The target is a bacterial single-stranded DNA-binding protein.

Target sequence: MNQIVLTGNLGADPEIFYSSEGNPVANFNLAFRSGKKKTGWVKVVTFGKMAEVTEKHLHKGARIGITGSLDQQTWENNEGQTRHSYQLIANQIEFIKTDGRGFKEGQQPDDDIPF

Starting minibinder sequence: SNRDYMERMARMFQTLADIFARMAEGGDPELRELIRDISRAFDAARERGDRAEMQEAFDKMLRLFDRFRRANQ

Folding the sequences together gives this model.
Amino acid sequence: MNQIVLTGNLGADPEIFYSSEGNPVANFNLAFRSGKKKTGWVKVVTFGKMAEVTEKHLHKGARIGITGSLDQQTWENNEGQTRHSYQLIANQIEFIKTDGRGFKEGQQPDDDIPF
Amino acid sequence: SNRDYMERMARMFQTLADIFARMAEGGDPELRELIRDISRAFDAARERGDRAEMQEAFDKMLRLFDRFRRANQ
């Protein structure tokens, strides 16, 4: 069983790449609460319908609920060192309405990231 | 810049290819070989700085991946 469920906010606008036919693939970093005063970060990768949703609707500071699979990528850097990274392959994304207190550029009411 | 774009495209391509290869493990050997062939074509295009051929390889990989996902729903 490989399933992750999180809520969080986008830290920046999604990075989007297109096929020549106009079909997107997108990724973004999601800020989530990992402890009492601790923010965790996970890269989210989206394909197909979820990439279309991301392209059309998600922006810096957007608050979402997400389900997906945890994926580990292993690669070798330019110095020949083995590196590991983790990402969430999105399965379902739900928008979470906010009272206008979502992350906004240049304004932070109490903390760096609203939770 | 074109260099910055090519680096980001290469990272996204690698992410797509790695995810796809893991999903195709233990499956059709012809599919696994095709994934590798497309990946090699992308790498060769990247070494030449050929953005159009990089895009073509990306398109092929994404189309193949979409067909795979639909077949394995």

Every structure described here, like every gain, loss or tie in binding, is a computational estimate rather than a measurement.

## Step 1: R22K

Between R22K and the starting design, the predicted advantage in binding goes to the variant. On binder helix 1, lysine does what arginine does: it forms a salt bridge with target D71 and a hydrogen bond to the backbone of target Q72. The contacts therefore do not explain the gain. The variant becomes the template, the best design so far, on which further mutations are made.

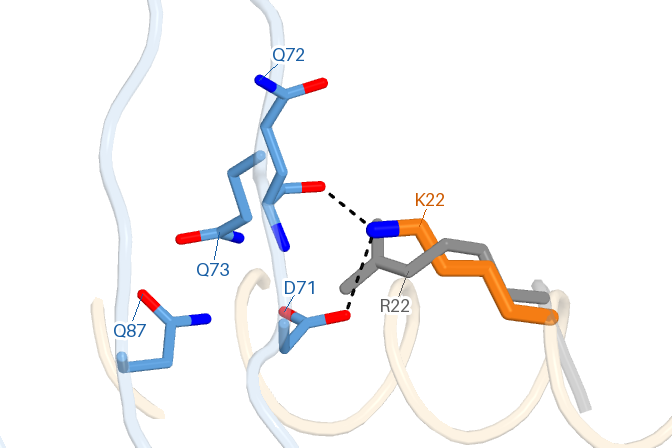
R22K near target D71, Q72 and Q73, with the old side chain gray, the new one orange and target residues blue. Each close-up shows one of several predicted models, with close polar atoms joined by dashes; the discussion ignores those that don't recur across predictions.

## Step 2: M12F

With M12F, the complex is expected to form less readily. The helix 1 methionine lies against target F17, V25, A26, N27 and V45. Phenylalanine keeps all but A26, while binder F58 gains contact with target F17. A rigid ring may follow this strand surface less well than a flexible chain in the present setting. The template is unchanged.

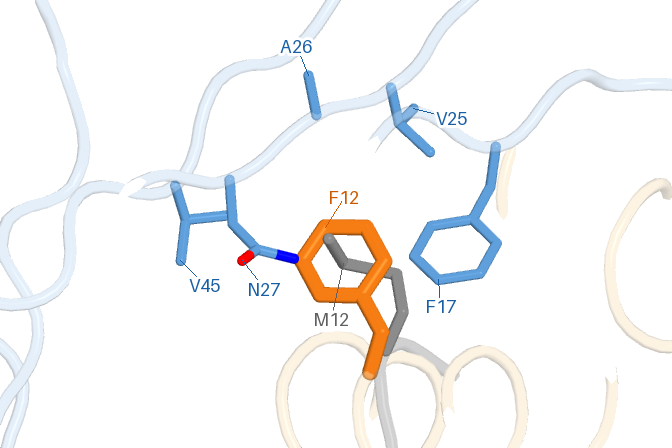
M12F among target F17, V25, A26, N27 and V45.

## Step 3: T15I+I19T

The T15I+I19T variant is modelled as associating far less readily than the template. On helix 1, residue 15 adds target Q73 and Q87 to its contact with V45, while residue 19 keeps target F47 but loses I89. Binder K22 also loses its backbone hydrogen bond, and new contacts elsewhere do not compensate. A small, polar threonine plausibly covers the hydrophobic patch poorly, though either mutation could be responsible. Neither is kept.

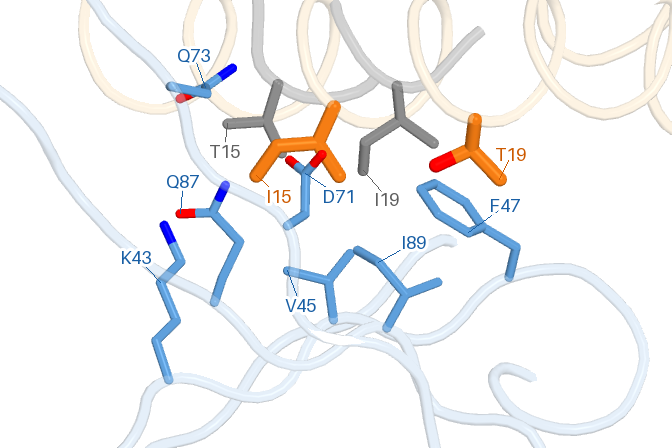
T15I+I19T facing target V45, F47, Q73, Q87 and I89.

## Step 4: Y5I+I19S

Y5I+I19S is predicted to impair binding greatly. In the template, these helix 1 residues cover hydrophobic groups: Y5 meets target F17, and I19 meets target F47 and I89. The variant cannot be placed reliably on the target, so its contacts are unknown. Reduced nonpolar coverage at both sites is a possible cause, and the pair is dropped.

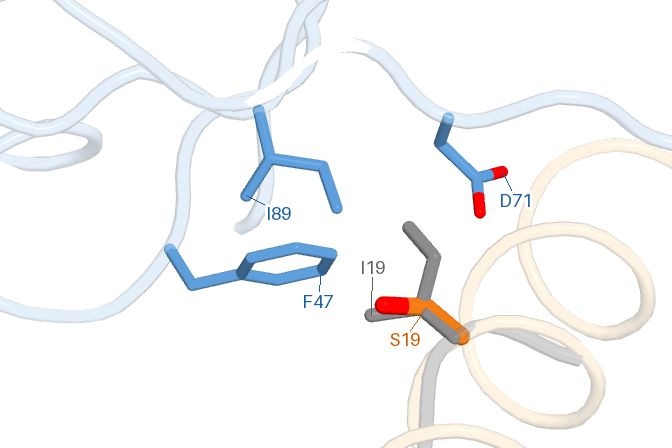
I19S near target F47, D71 and I89, with the variant laid onto the template's pose.

## Step 5: M9P+D59T

Computed binding strength for M9P+D59T is far lower than for the template. Binder M9 normally rests on target F17, while D59, on helix 3, touches target S19 and hydrogen-bonds to S20. No dependable arrangement emerges for the variant. Proline may disrupt helix 1, and threonine may not reproduce the aspartate's bonds, but the effects cannot be separated. The template stands.

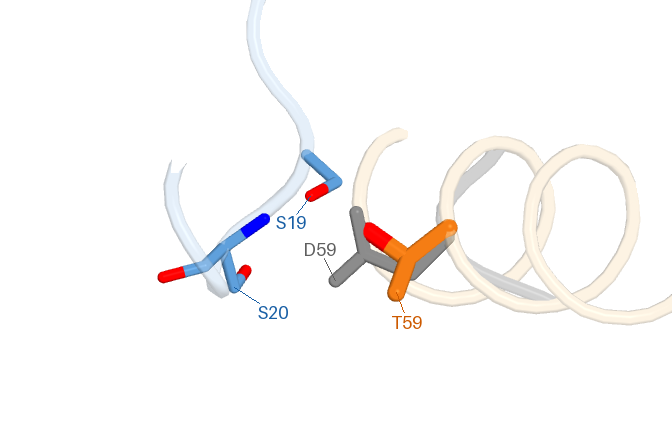
D59T beside target S19 and S20, with the variant superimposed on the template's pose.

## Step 6: T15V

Against T15V, the template holds a large predicted advantage. Valine resembles threonine in size but has a methyl in place of the hydroxyl. Residue 15 trades its contact with target V45 for one with Q87, and binder R63 gains packing against target E21. Losing V45 may matter, though these modest shifts hardly account for so large a decline. Threonine stays.

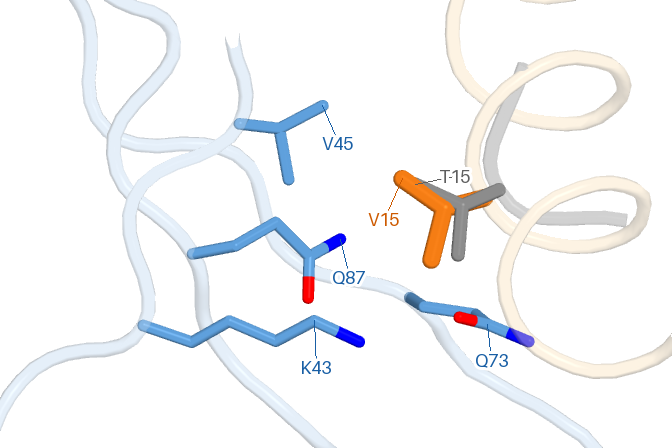
T15V near target K43, V45, Q73 and Q87.

## Step 7: T15I

If the binder carries T15I alone, its complex is expected to form less readily. Isoleucine retains target V45 and reaches Q73 and Q87, but binder K22 again loses its hydrogen bond to the target Q72 backbone. The added packing may come at the expense of that bond. The loss is smaller than in step 3, suggesting that I19T carries a cost of its own. The mutation is set aside.

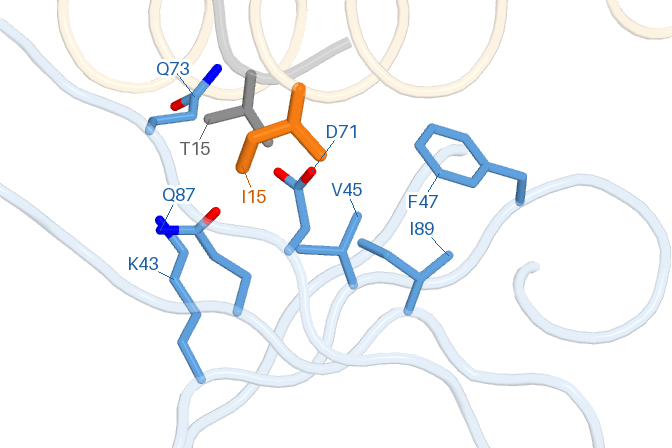
T15I with target V45, D71, Q73 and Q87.

## Step 8: M12F+L62Y

The M12F+L62Y variant is predicted to associate more readily than the template. On helix 3, leucine touches only target V25, whereas tyrosine spans N23, P24 and V25 and hydrogen-bonds to the backbones of P24 and G48. Residue 12 keeps target F17 and V25 but leaves A26, N27 and V45 for E15 and I16.

Other helix 1 contacts rearrange. Binder R11 takes over the salt bridge to target E15 from R8, which now bonds to the target I16 backbone. Binder I19 gains target V45, and K22 loses its salt bridge.

Since M12F alone is unfavorable, the tyrosine seems to make the difference, either through its own contacts or by helping the phenylalanine settle differently. Both mutations enter the template.

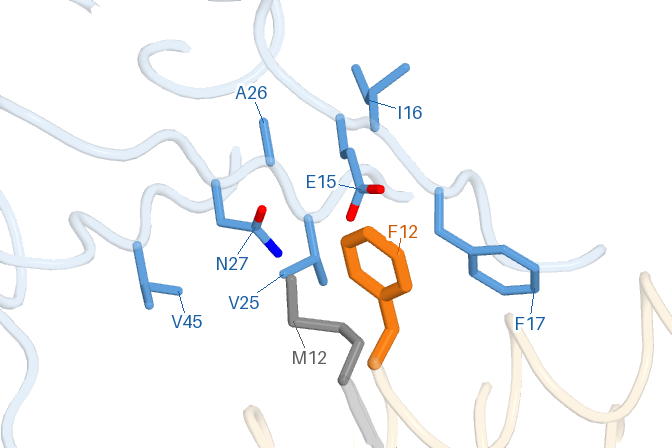
M12F, from the double variant, with target E15, I16, F17 and V25.

## Step 9: Y5E+F58Y

Y5E+F58Y appears, in the model, to impair binding. Glutamate at binder position 5 gives up the tyrosine's packing on target F17 and finds no lasting partner. On helix 3, residue 58 keeps target F17 and S19 but loses V25. Neighboring binder D59 also loses the hydrogen bonds it makes in the template to target S19 and the E21 backbone. Both mutations add polarity beside hydrophobic groups, which may explain the decline. Neither is retained.

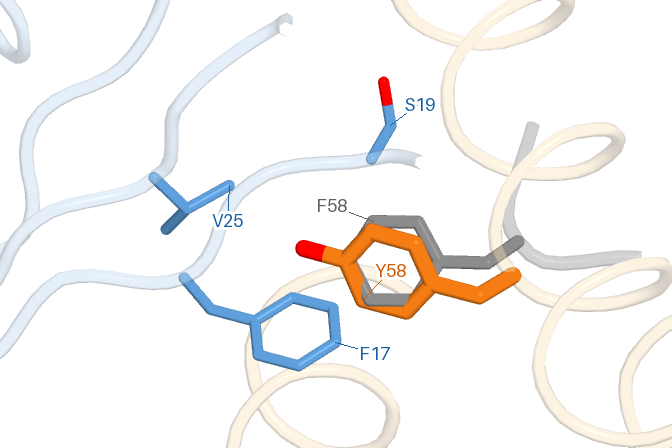
F58Y against target F17, S19 and V25.

## Step 10: R8I+R63K

Predicted affinity for R8I+R63K falls far below the template's. An isoleucine side chain cannot replace binder R8's hydrogen bond to the target I16 backbone, and it only grazes F17. On helix 3, lysine preserves R63's packing and salt bridge with target E21, although binder D59 loses the same bonds as in step 9. The contacts point toward position 8 without isolating it. Both arginines remain.

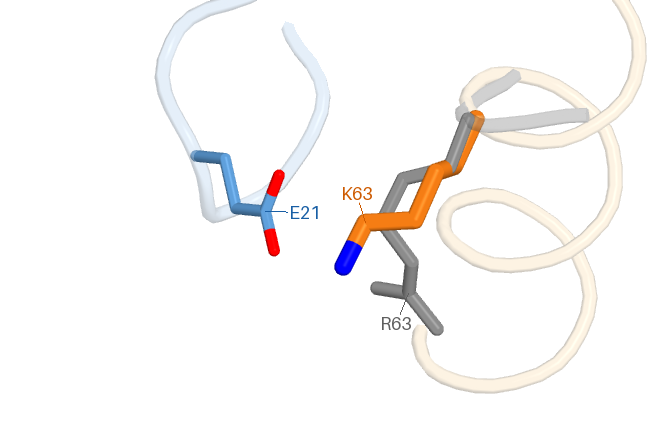
R63K opposite target E21.

## Step 11: I19V+Y62N

Comparing I19V+Y62N with the template, the computed advantage lies with the template. The shorter valine holds target F47 and I89 but no longer reaches V45. Asparagine only brushes target S19, N23 and V25 and makes neither of the tyrosine's backbone hydrogen bonds. Binder K22 regains its salt bridge, but the shorter reach at both positions may outweigh this. The pair is discarded.

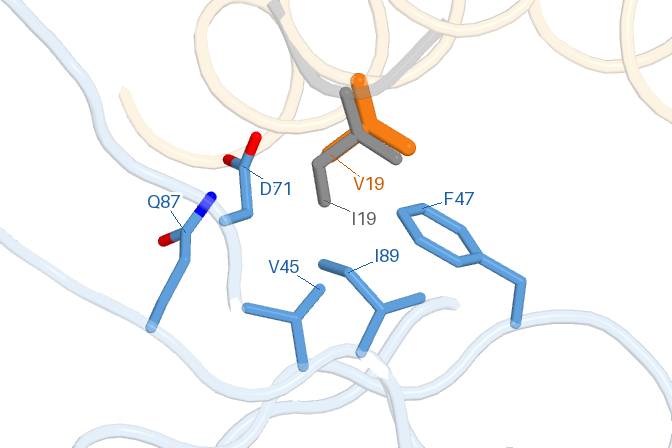
I19V near target V45, F47 and I89.

## Step 12: L16E+K22A

With L16E+K22A, the complex is expected to form far less readily. On the template's helix 1, L16 lies against target F47 and K22 bonds to the target Q72 backbone. The variant's position is too uncertain to assign contacts. Burying a carboxylate against phenylalanine is generally costly, and alanine has no side-chain donor, so either mutation could contribute. Neither is carried forward.

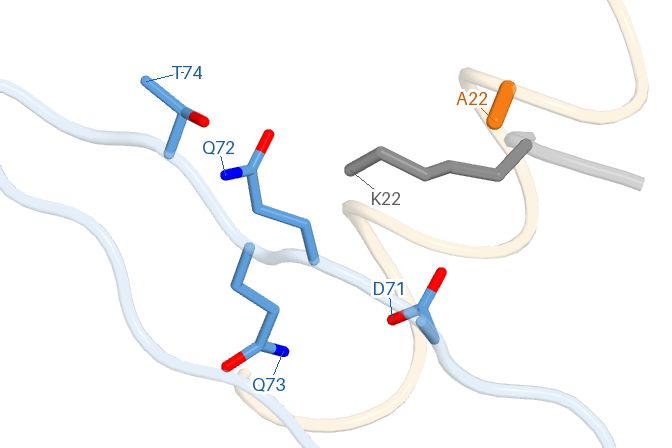
K22A near target D71, Q72 and Q73, with the variant placed in the template's pose.

## Step 13: D59R+R63Y

The D59R+R63Y variant is computed to associate much less readily than the template. Binder D59 hydrogen-bonds to target S19 and S20 and to the backbones of S20 and E21, despite lying near E21's negative charge. Arginine turns that repulsion into a salt bridge but forfeits those hydrogen bonds. Tyrosine at binder position 63 loses the existing bridge to E21 and makes no stable contact. The target loop seems better served by the original network, which stays.

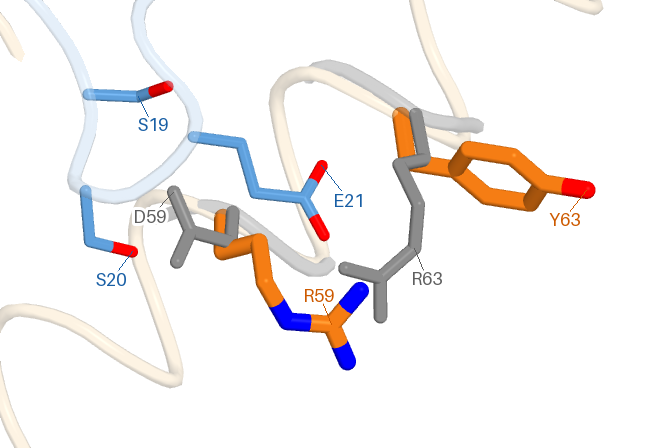
D59R+R63Y alongside target S19, S20 and E21.

## Step 14: Y62V

Y62V is predicted to weaken binding sharply. Valine touches only target V25, giving up the packing on N23 and P24 and the hydrogen bonds to the P24 and G48 backbones. Binder Q55 and D59 also lose some contacts around target S20. This single mutation shows the tyrosine's importance to the template, probably because its ring both covers the surface and carries a hydroxyl out to the backbone. Tyrosine is kept.

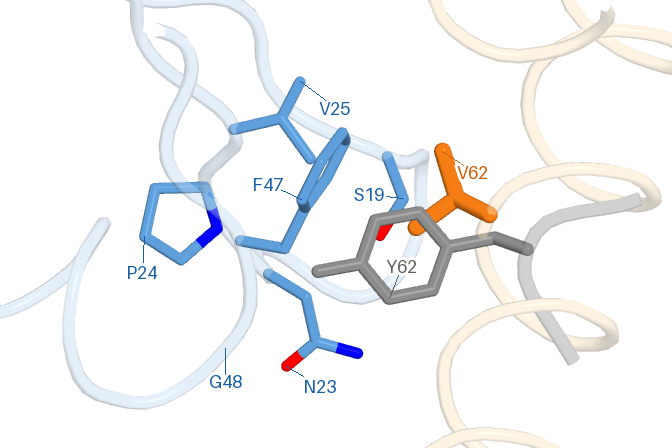
Y62V with target N23, P24, V25 and G48.

## Step 15: R69M

Modelled binding strength for R69M is about level with the template's. The helix 3 arginine only skims target F47, and methionine makes no persistent contact. The position seems too peripheral for its charge to matter much, and the template is unchanged.

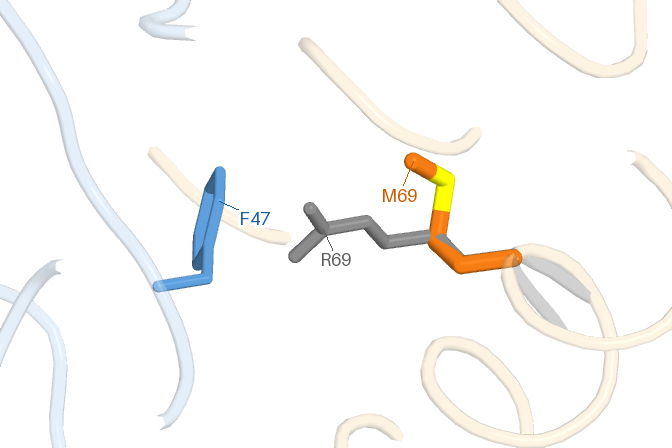
R69M near target F47.

## Step 16: T15I+K22N

Between T15I+K22N and the template, the predicted advantage goes to the variant. Isoleucine keeps threonine's contact with target V45. Asparagine preserves the hydrogen bond to the target Q72 backbone and adds one to D71, while binder I19 gains target Q87.

In steps 3 and 7, T15I comes with loss of the Q72 bond; here the bond survives. Asparagine may accommodate the isoleucine better than lysine does, but the template now also contains F12 and Y62, and neither new mutation is tested alone in that setting. Both are kept.

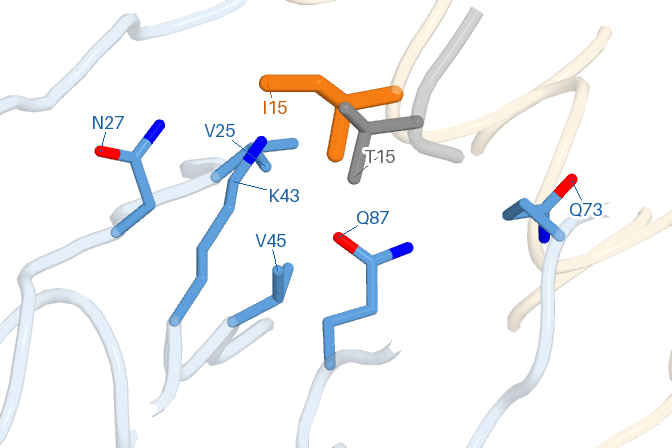
T15I near target V45, Q73 and Q87.

## The resulting design

The best design overall carries M12F+T15I+R22N+L62Y relative to the start. It is predicted to bind far better, and its interface is modelled with confidence.

Final sequence: SNRDYMERMARFFQILADIFANMAEGGDPELRELIRDISRAFDAARERGDRAEMQEAFDKMYRLFDRFRRANQ

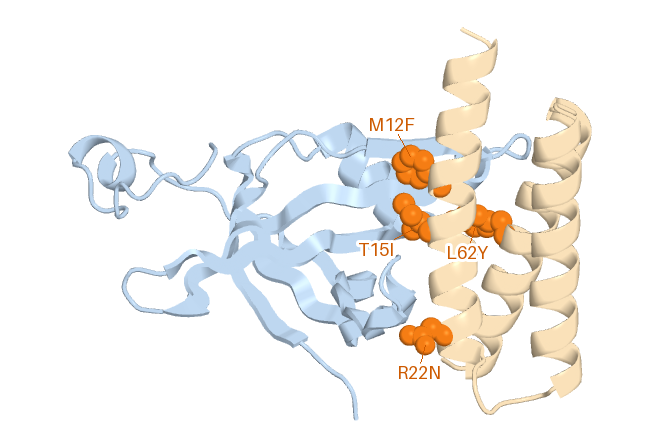
The whole final complex, with the target pale blue, the binder pale orange and side chains that differ from the start as orange spheres.

## What the target asks of a binder

The predictions favor hydrophobic side chains over the target's strands. Binder Y5, M9, F12 and F58 gather around target F17, while I15, L16, I19, M23 and F65 cover the patch formed by target V45, F47 and I89. F12 and I15 are favored only in combination with other mutations; each is unfavorable alone on an earlier template.

Around this packing, the predictions favor side chains that hydrogen-bond to the target's backbone. The clearest case is tyrosine at binder position 62, reaching target P24 and G48. Arginine at 8, asparagine at 22 and aspartate at 59 play similar roles, and binder R11 and R63 pair with target E15 and E21.

The changes to avoid are a small side chain at position 62, valine at 15 and, on the less certain evidence of paired mutations, small polar residues at 19, acidic residues against the target's phenylalanines, proline within helix 1, and trading the hydrogen bonds of binder D59 for a salt bridge.